A surface that mixes acidic, basic and greasy side chains poses an awkward chemical problem: a binder must cover the nonpolar parts without stranding charges away from water. The site here, a loop and nearby helices on an alphaproteobacterial 2-iminobutanoate/2-iminopropanoate deaminase, is such a surface, and the binder is an antibody Fv. Every structure and outcome below is computed, and none has been checked by experiment.

Target: MLIRRNPETVAAPPNGRYSHSVETPENSRWLHIAGQVGIKPDGTIPNTIEEQDDQVWKNTMLVLENAGFGPDDIVKMTIYSTDPNCIDSHMENRKKYLNEGKMPATTWLNISSLATPALLIEMEAVAAKKV

Starting design: VH: QVQLQQSDAELVKPGASVKISCKASGYTFTEYAMHWAKQKPEQGLEWIGYIKPDDGYTKYNEKFKGKATLTADKSSSTAYMQLNSLTSEDSAVYFCKRIPEDHWGQGTTLTVSS VL: DIQMTQSPASLSVSVGETVTITCRASENIDDDLAWYQQKQGKSPQLLVYAASKLADGVPSRFSGSGSGTQYSLKINSLQSEDFGSYYCQHNEMLPLTFGGGTRLEIK

Predicted complex (target, then binder):
């Protein structure tokens, strides 16, 4: 079972949107998830970052499921965005995919570009569960 | 003007193979995926798969794996679909299509007749 | 695979009538649905994408609606040029399955 902590000596995450730390148990199996981008099943890239963000989540959930992991097993996420104004919408959207009280540790980075100009957001993750 | 020009209708014997072409013009061929679909008069449309001409990456409907092979030639801006081991069930109109903007080829009629 | 059930299979209607065609997905497709029109002997043409957005050049008498597993295409004040076949297709996961089609015949 993952142990999620928000020490009282550090400012609380706004609205419980993430955990300050996630500790894994001994003898865990790990899944390192490559950065997912907002490419749809037909090979197209949506024009808006909101649409790409939702597709990134769908892709991440499919990668987890394929390996026998679930959203509660996510330890850490790192989000790379080309739009500094979308962090609140992303944090709201994650509630669609993650369970309340079980938020991963999260880093948000604003960057100048991803692999191509059409890609607006990318998310990588690490998951773990006890063997 | 985006245009997808498909090869002419084919009449072939069972067991043969055929290669249908889709020549693209009016856009940068390598920037868009090329999709293929099959249409039988009484059974509607079926999605076959797509190819990304830039790197040759393909995705297939499982139903068509082994039946269809998608390729692309960047130098001629032409996508190809080869259909193998033809039977009467392969008789249909076949379309190529570019997305995300909606552009379809005119269709290629394949008739497999003994 | 996501199955797409389209109804009705055919309709005979008069010019000026309002028509609704439905498409049901076997699981949630999150508005990842397109509608195509195909006139006899022609290639399909996109009418609606993302469940409700009209493609460029499509008359405003066409509208798409729905969410989750239930979607509809509505044609207000049917015109003679609207006869033909209509197909839905999802883009939620591979394979990109089409509905069975609706043939719209002008009475």
């Amino acid at each position: 079972m993952l142990i999620r902590r928000n020490p009282e000596t550090v400012a609380a995450p706004p609205n419980g949107r993430y955990s300050h730390s996630v500790e894994t148990p001994e003898n865990s199996r790990w899944l390192h998830i490559a950065g997912q981008v907002g490419i749809k099943p037909d090979g197209t890239i949506p024009n808006t970052i909101e649409e790409q963000d939702d597709q990134v989540w769908k892709n991440t959930m499919l990668v987890l499921e394929n390996a026998g992991f679930g959203p509660d097993d996510i330890v850490k996420m790192t989000i790379y965005s080309t739009d500094p104004n979308c962090i609140d919408s992303h944090m709201e959207n994650r509630k669609k995919y993650l369970n309340e009280g079980k938020m991963p540790a999260t880093t948000w980075l604003n960057i100048s570009s991803l692999a191509t100009p059409a890609l607006l957001i990318e998310m990588e993750a690490v998951a773990a569960k006890k063997v | 003007q985006v245009q997808l020009q498909q090869s002419d209708a084919e009449l072939v014997k069972p067991g043969a193979s055929v290669k249908i072409s889709c020549k693209a013009s009016g856009y940068t061929f390598t920037e868009y995926a090329m999709h293929w679909a099959k249409q039988k008069p009484e059974q509607g449309l079926e999605w076959i798969g797509y190819i990304k001409p830039d790197d040759g990456y393909t995705k297939y409907n499982e139903k068509f794996k082994g039946k269809a092979t998608l390729t692309a030639d960047k130098s001629s801006s032409t996508a190809y679909m080869q259909l193998n081991s033809l039977t009467s069930e392969d008789s249909a109109v076949y379309f190529c299509k570019r997305i995300p903007e909606d552009h379809w080829g005119q269709g290629t009629t394949l008739t497999v007749s003994s | 695979d996501i199955q797409m059930t389209q109804s009705p299979a055919s309709l005979s209607v008069s010019v000026g009538e309002t028509v609704t065609i439905t498409c049901r997905a076997s699981e949630n497709i999150d508005d990842d649905l397109a509608w195509y029109q195909q006139k006899q002997g022609k290639s399909p043409q996109l009418l609606v994408y993302a469940a409700s957005k009209l493609a460029d050049g499509v008359p405003s008498r066409f509208s798409g609606s729905g969410s989750g597993t239930q979607y509809s295409l509505k044609i207000n004040s049917l015109q003679s040029e609207d006869f033909g076949s209509y197909y839905c297709q999802h883009n939620e996961m591979l394979p990109l399955t089409f509905g069975g089609g609706t043939r719209l015949e002008i009475k």

Numbering runs sequentially along each chain. Antibody residues are marked heavy or light, and all others belong to the target. At the outset, heavy His35, Tyr50 and Ile99 and light Asn91 and Leu96 surround Asp42 in the target's loop, while acidic light-chain residues face Lys58 on a helix. Each design is compared with the reference, meaning the best design so far.

## Light 92

Q: Does light E92R, in CDR-L3, improve complementarity with the target?

A: Yes, predicted binding improves, and this design becomes the reference. Light Glu92 forms a salt bridge with Lys58, whereas arginine rests against that residue. A bridge also appears between light Lys53 and Glu51. Trading away an opposite charge looks unpromising, but light Asp30 and Asp32 already pair with Lys58, so another acid may add less than a long side chain does.

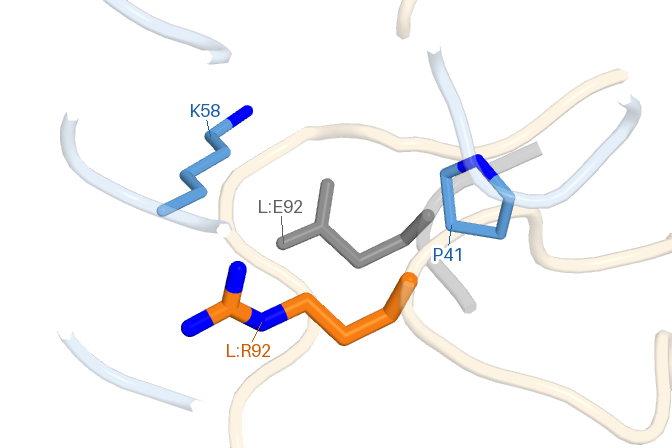
Light E92R near target Pro41 and Lys58, with the old side chain gray, the new one orange and target residues blue. In every panel, a dashed line is a polar contact in that particular model; some don't hold up in repeat predictions, and the text doesn't count them.

## Heavy 99 and light 91

Q: Would you expect heavy I99F with light N91E to help this binder engage the target?

A: No, the pair should hinder engagement badly. In the reference, heavy Ile99 in CDR-H3 lies against Asp42 and Thr44, and light Asn91 in CDR-L3 hydrogen-bonds to the side chain and backbone of Asp42. The altered antibody cannot be placed reliably. Glutamate could repel Asp42 and phenylalanine could crowd the loop, but their effects cannot be separated.

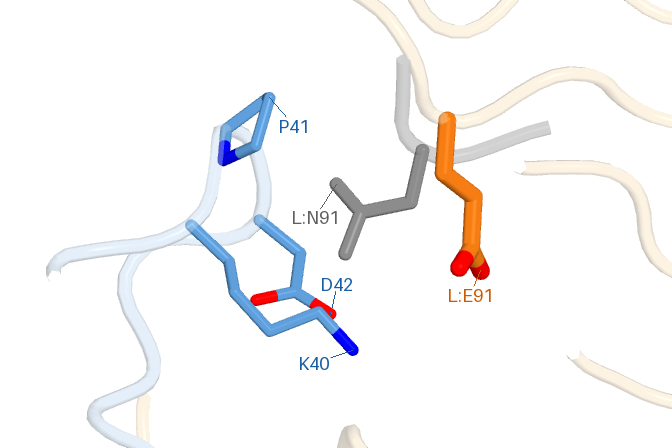
Light N91E beside target Lys40, Pro41 and Asp42.

## Light 93

Q: How is binding affected by light M93K, in CDR-L3?

A: Positively, according to the prediction, so the reference takes this swap. Methionine and lysine both lean on helical Leu62, leaving the gain unexplained by contacts alone. Lysine may preserve nonpolar packing through its stem while offering a positive tip toward nearby Glu65.

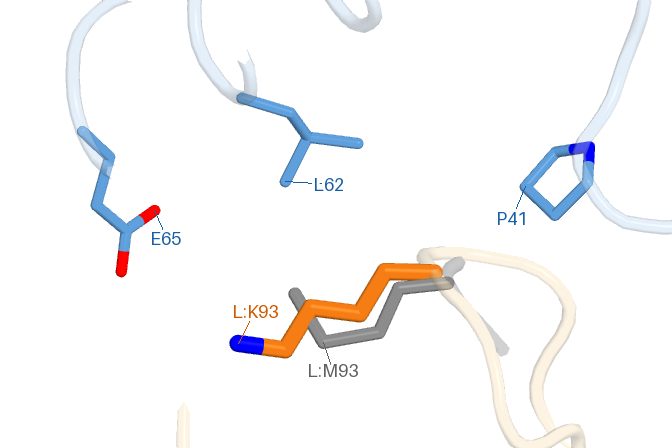
Light M93K with target Pro41, Leu62 and Glu65.

## Heavy 100 and light 94

Q: Heavy P100G plus light L94A: keep or toss, binding-wise?

A: Toss; modelled binding worsens sharply. Heavy Pro100 in CDR-H3 covers Thr44, and light Leu94 in CDR-L3 covers Pro41. With both trimmed, no dependable arrangement of the complex emerges. Each swap removes nonpolar surface and glycine may also loosen CDR-H3, so either could be responsible.

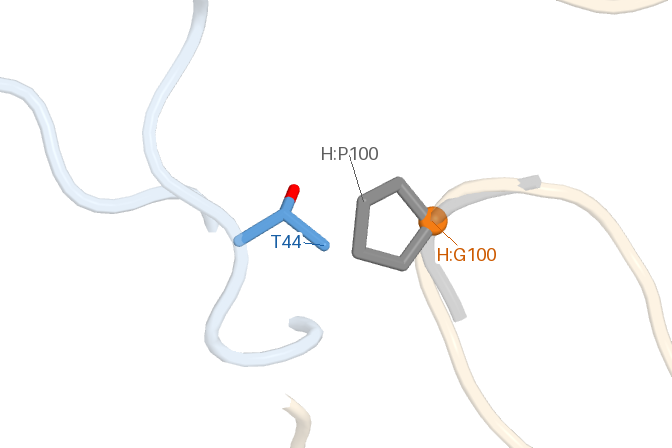
Heavy P100G next to target Thr44.

## Light 30 and 91

Q: How does the design with light D30K and light N91S fare against the reference?

A: It fares far worse in the prediction. In CDR-L1, light Lys30 keeps a backbone hydrogen bond to Lys58 and reaches Tyr97, but forfeits the aspartate's salt bridges to Lys58 and Lys96. Light Ser91 merely grazes Pro41, leaving Asp42 without the asparagine's hydrogen bonds. Light Asp32 also loses its bridge to Lys40. Both added positive charge near target lysines and the weakened hold on Asp42 are plausible causes.

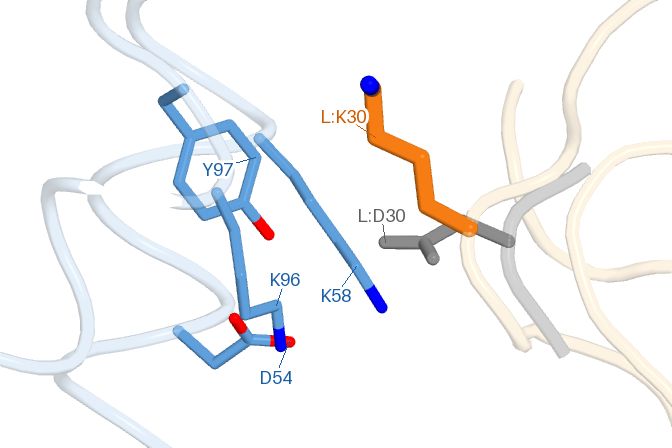
Light D30K among target Asp54, Lys58, Lys96 and Tyr97.

## Light 96

Q: Does light L96T, in CDR-L3, make a better match to the target?

A: No, predicted binding falls steeply. Light Leu96 presses against Asp42, and with threonine there the binding geometry becomes uncertain. The shorter, more polar side chain probably leaves a gap in the wall around the target's loop.

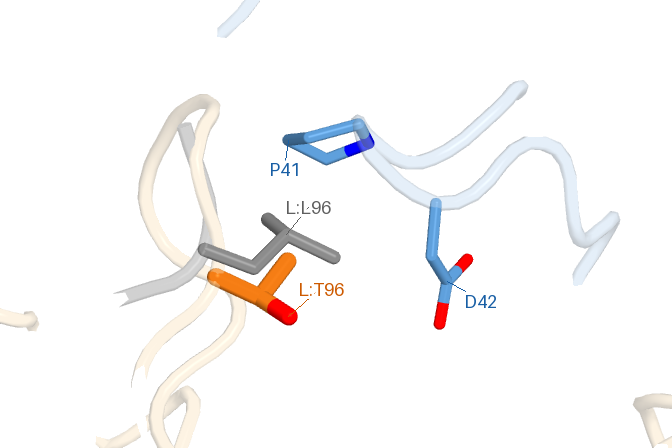
Light L96T beside target Pro41 and Asp42.

## Heavy 33

Q: Would you expect heavy A33I, in CDR-H1, to help engagement?

A: Yes, it is expected to help, and it joins the reference. Alanine only brushes Asp42, while isoleucine settles against Gly43 and Thr44. Glycine leaves the loop's backbone exposed, and a branched hydrocarbon seems well suited to filling the space above it.

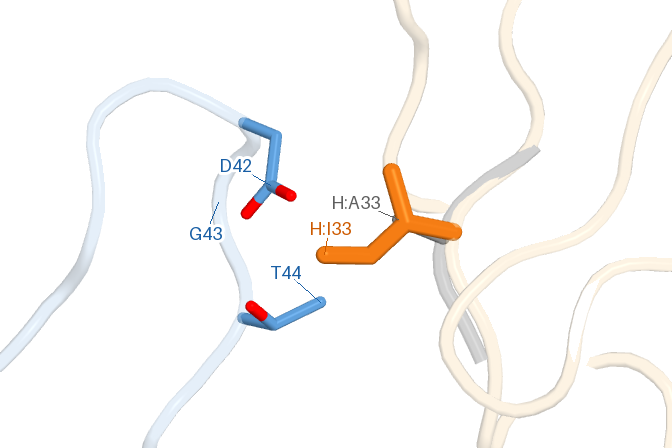
Heavy A33I against target Asp42, Gly43 and Thr44.

## Heavy 33 and light 32

Q: What happens to binding with heavy I33A and light D32N together?

A: It suffers heavily in the model, which finds no convincing placement. Heavy Ala33 gives back the isoleucine's packing on Gly43 and Thr44. In CDR-L1, light Asn32 lacks the charge with which aspartate bridges Lys40 and Lys58. Earlier designs dock with heavy Ala33, which casts suspicion on the lost charge, though that swap is not tested alone.

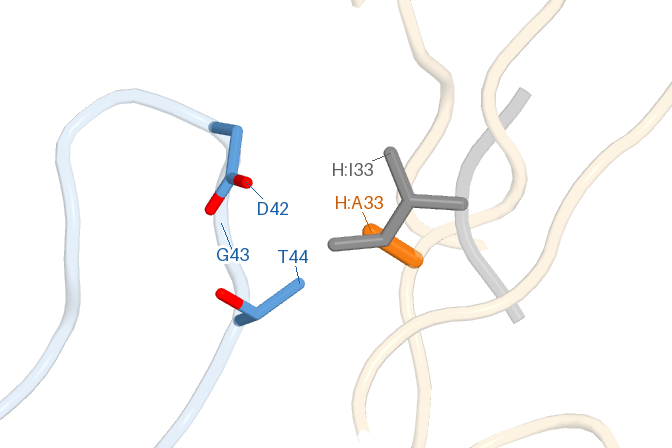
Heavy I33A with target Asp42, Gly43 and Thr44.

## Heavy 50 and 100

Q: Heavy Y50R with heavy P100F: keep or toss?

A: Toss; computed binding is much poorer. In CDR-H2, heavy Tyr50 lies over Asp42 and Gly43, whereas arginine hydrogen-bonds to the backbone of Pro41. Heavy Phe100 still meets Thr44 and adds Ile45, but heavy Ile33 slips off Thr44 and light Leu96 off Pro41. The new contacts may come at the cost of a snug fit, with neither swap individually to blame on this evidence.

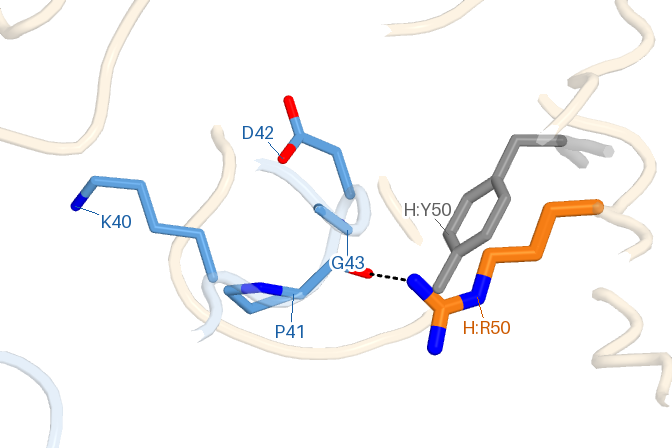
Heavy Y50R near target Lys40, Pro41, Asp42 and Gly43.

## Heavy 99 and light 30

Q: How does heavy I99V with light D30L compare with the reference?

A: It is predicted to fare better, and both swaps carry forward. Heavy Val99 keeps Thr44 but lets go of Asp42. Light Leu30 retains the packing and backbone hydrogen bond at Lys58, shedding both the aspartate's salt bridges and its uneasy closeness to Asp54. Light Asp32 now also nestles against Lys58, and light Arg92 against Leu62. Relieved repulsion and closer packing may outweigh the lost bridges, though the credit belongs to the pair.

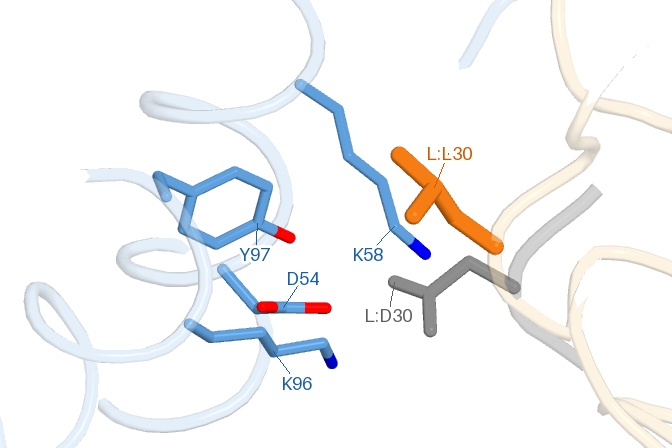
Light D30L among target Asp54, Lys58, Lys96 and Tyr97.

## Heavy 33 again

Q: Does heavy I33R improve the fit to the target?

A: No, predicted binding is far weaker. Like isoleucine, arginine touches Gly43, and it adds a hydrogen bond to the backbone of Pro41. However, heavy Tyr50 loses its contact with Asp42 and Gly43. The long, charged side chain appears to disrupt its neighbor's packing, suggesting that this position suits moderate, nonpolar bulk.

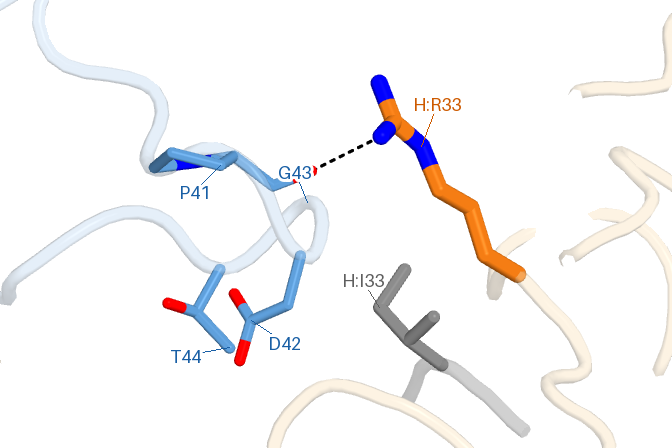
Heavy I33R along target Pro41, Asp42, Gly43 and Thr44.

## Heavy 35

Q: Should heavy H35W, in CDR-H1, help the binder engage?

A: No, it is expected to hinder engagement severely. Heavy His35 sits against Asp42 and hydrogen-bonds to its backbone, while tryptophan makes no consistent target contact. The larger ring probably cannot fit in a way that preserves this bond.

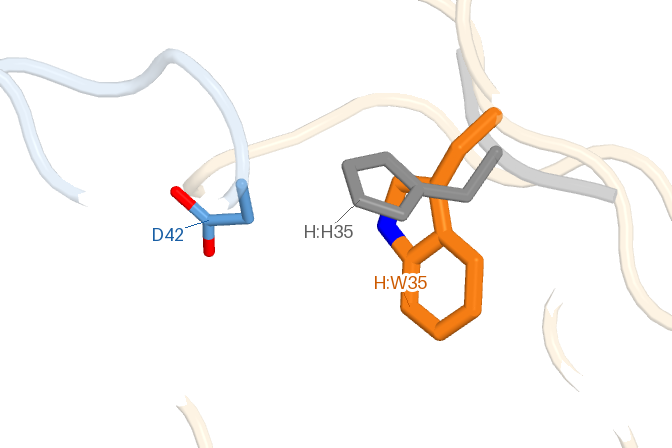
Heavy H35W beside target Asp42.

## Light 92 again

Q: How does light R92Q affect binding?

A: Negatively, in the prediction. In the current reference, light Arg92 hydrogen-bonds to the backbone of Lys58 and lies along Lys58 and Leu62. Glutamine only skims these residues and Pro41. Since glutamate also trails arginine, reach along the helix may be what this position rewards.

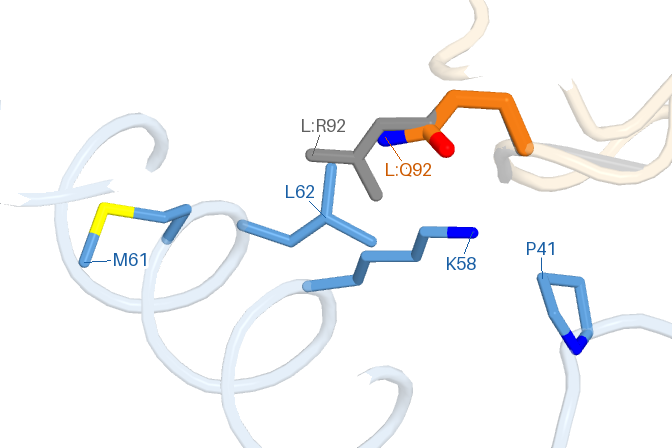
Light R92Q with target Pro41, Lys58, Met61 and Leu62.

## Light 93 again

Q: Light K93V: keep or toss?

A: Toss; modelled binding worsens. Light Lys93 now forms a salt bridge with Glu65 besides touching Leu62, and valine retains only the Leu62 contact. Light Glu27 no longer crowds Glu65 and light Lys53 bridges to Glu51, but these changes do not compensate. Lysine's advantage over both methionine and valine points to the value of its charge.

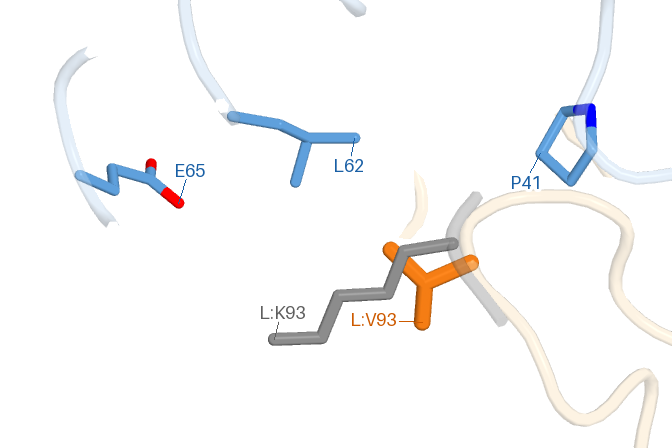
Light K93V near target Pro41, Leu62 and Glu65.

## What the target wants

The best design carries heavy A33I and I99V with light D30L, E92R and M93K. Its interface is confidently modelled, and its predicted binding is far better than the starting design's.

Final design: VH: QVQLQQSDAELVKPGASVKISCKASGYTFTEYIMHWAKQKPEQGLEWIGYIKPDDGYTKYNEKFKGKATLTADKSSSTAYMQLNSLTSEDSAVYFCKRVPEDHWGQGTTLTVSS VL: DIQMTQSPASLSVSVGETVTITCRASENILDDLAWYQQKQGKSPQLLVYAASKLADGVPSRFSGSGSGTQYSLKINSLQSEDFGSYYCQHNRKLPLTFGGGTRLEIK

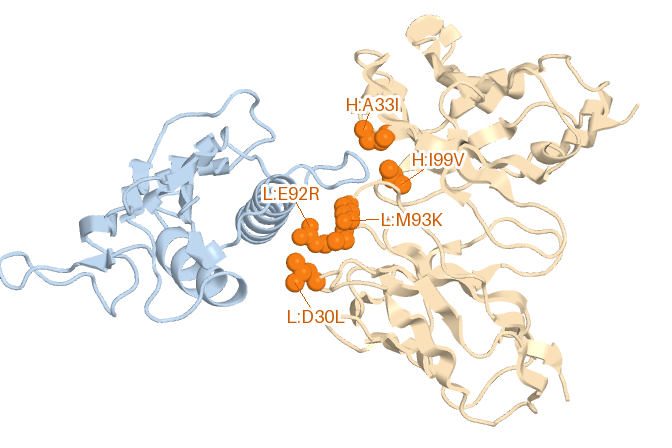
The final complex, with the target pale blue, the binder pale orange and side chains that differ from the start as orange spheres.

At the target's loop, the predictions favor a close-fitting cradle. Heavy His35 and light Asn91 supply hydrogen bonds to Asp42, with heavy Tyr50 and light Leu96 as walls. Modest nonpolar side chains cover the rest: heavy Ile33 at Gly43, heavy Val99 and Pro100 at Thr44, and light Leu94 at Pro41.

Along the helix, they favor acidic light Asp32 and nonpolar light Leu30 at Lys58, long light Arg92 across Lys58 and Leu62, and positive light Lys93 toward Glu65. Support for heavy 50, 99 and 100 and light 30, 32, 91 and 94 comes from paired swaps and is less certain.

The predictions argue against arginine at heavy 33, tryptophan at heavy 35, threonine at light 96, and shorter side chains lacking positive charge at light 92 or 93. Above all, avoid disturbing the packing and hydrogen bonds around Asp42.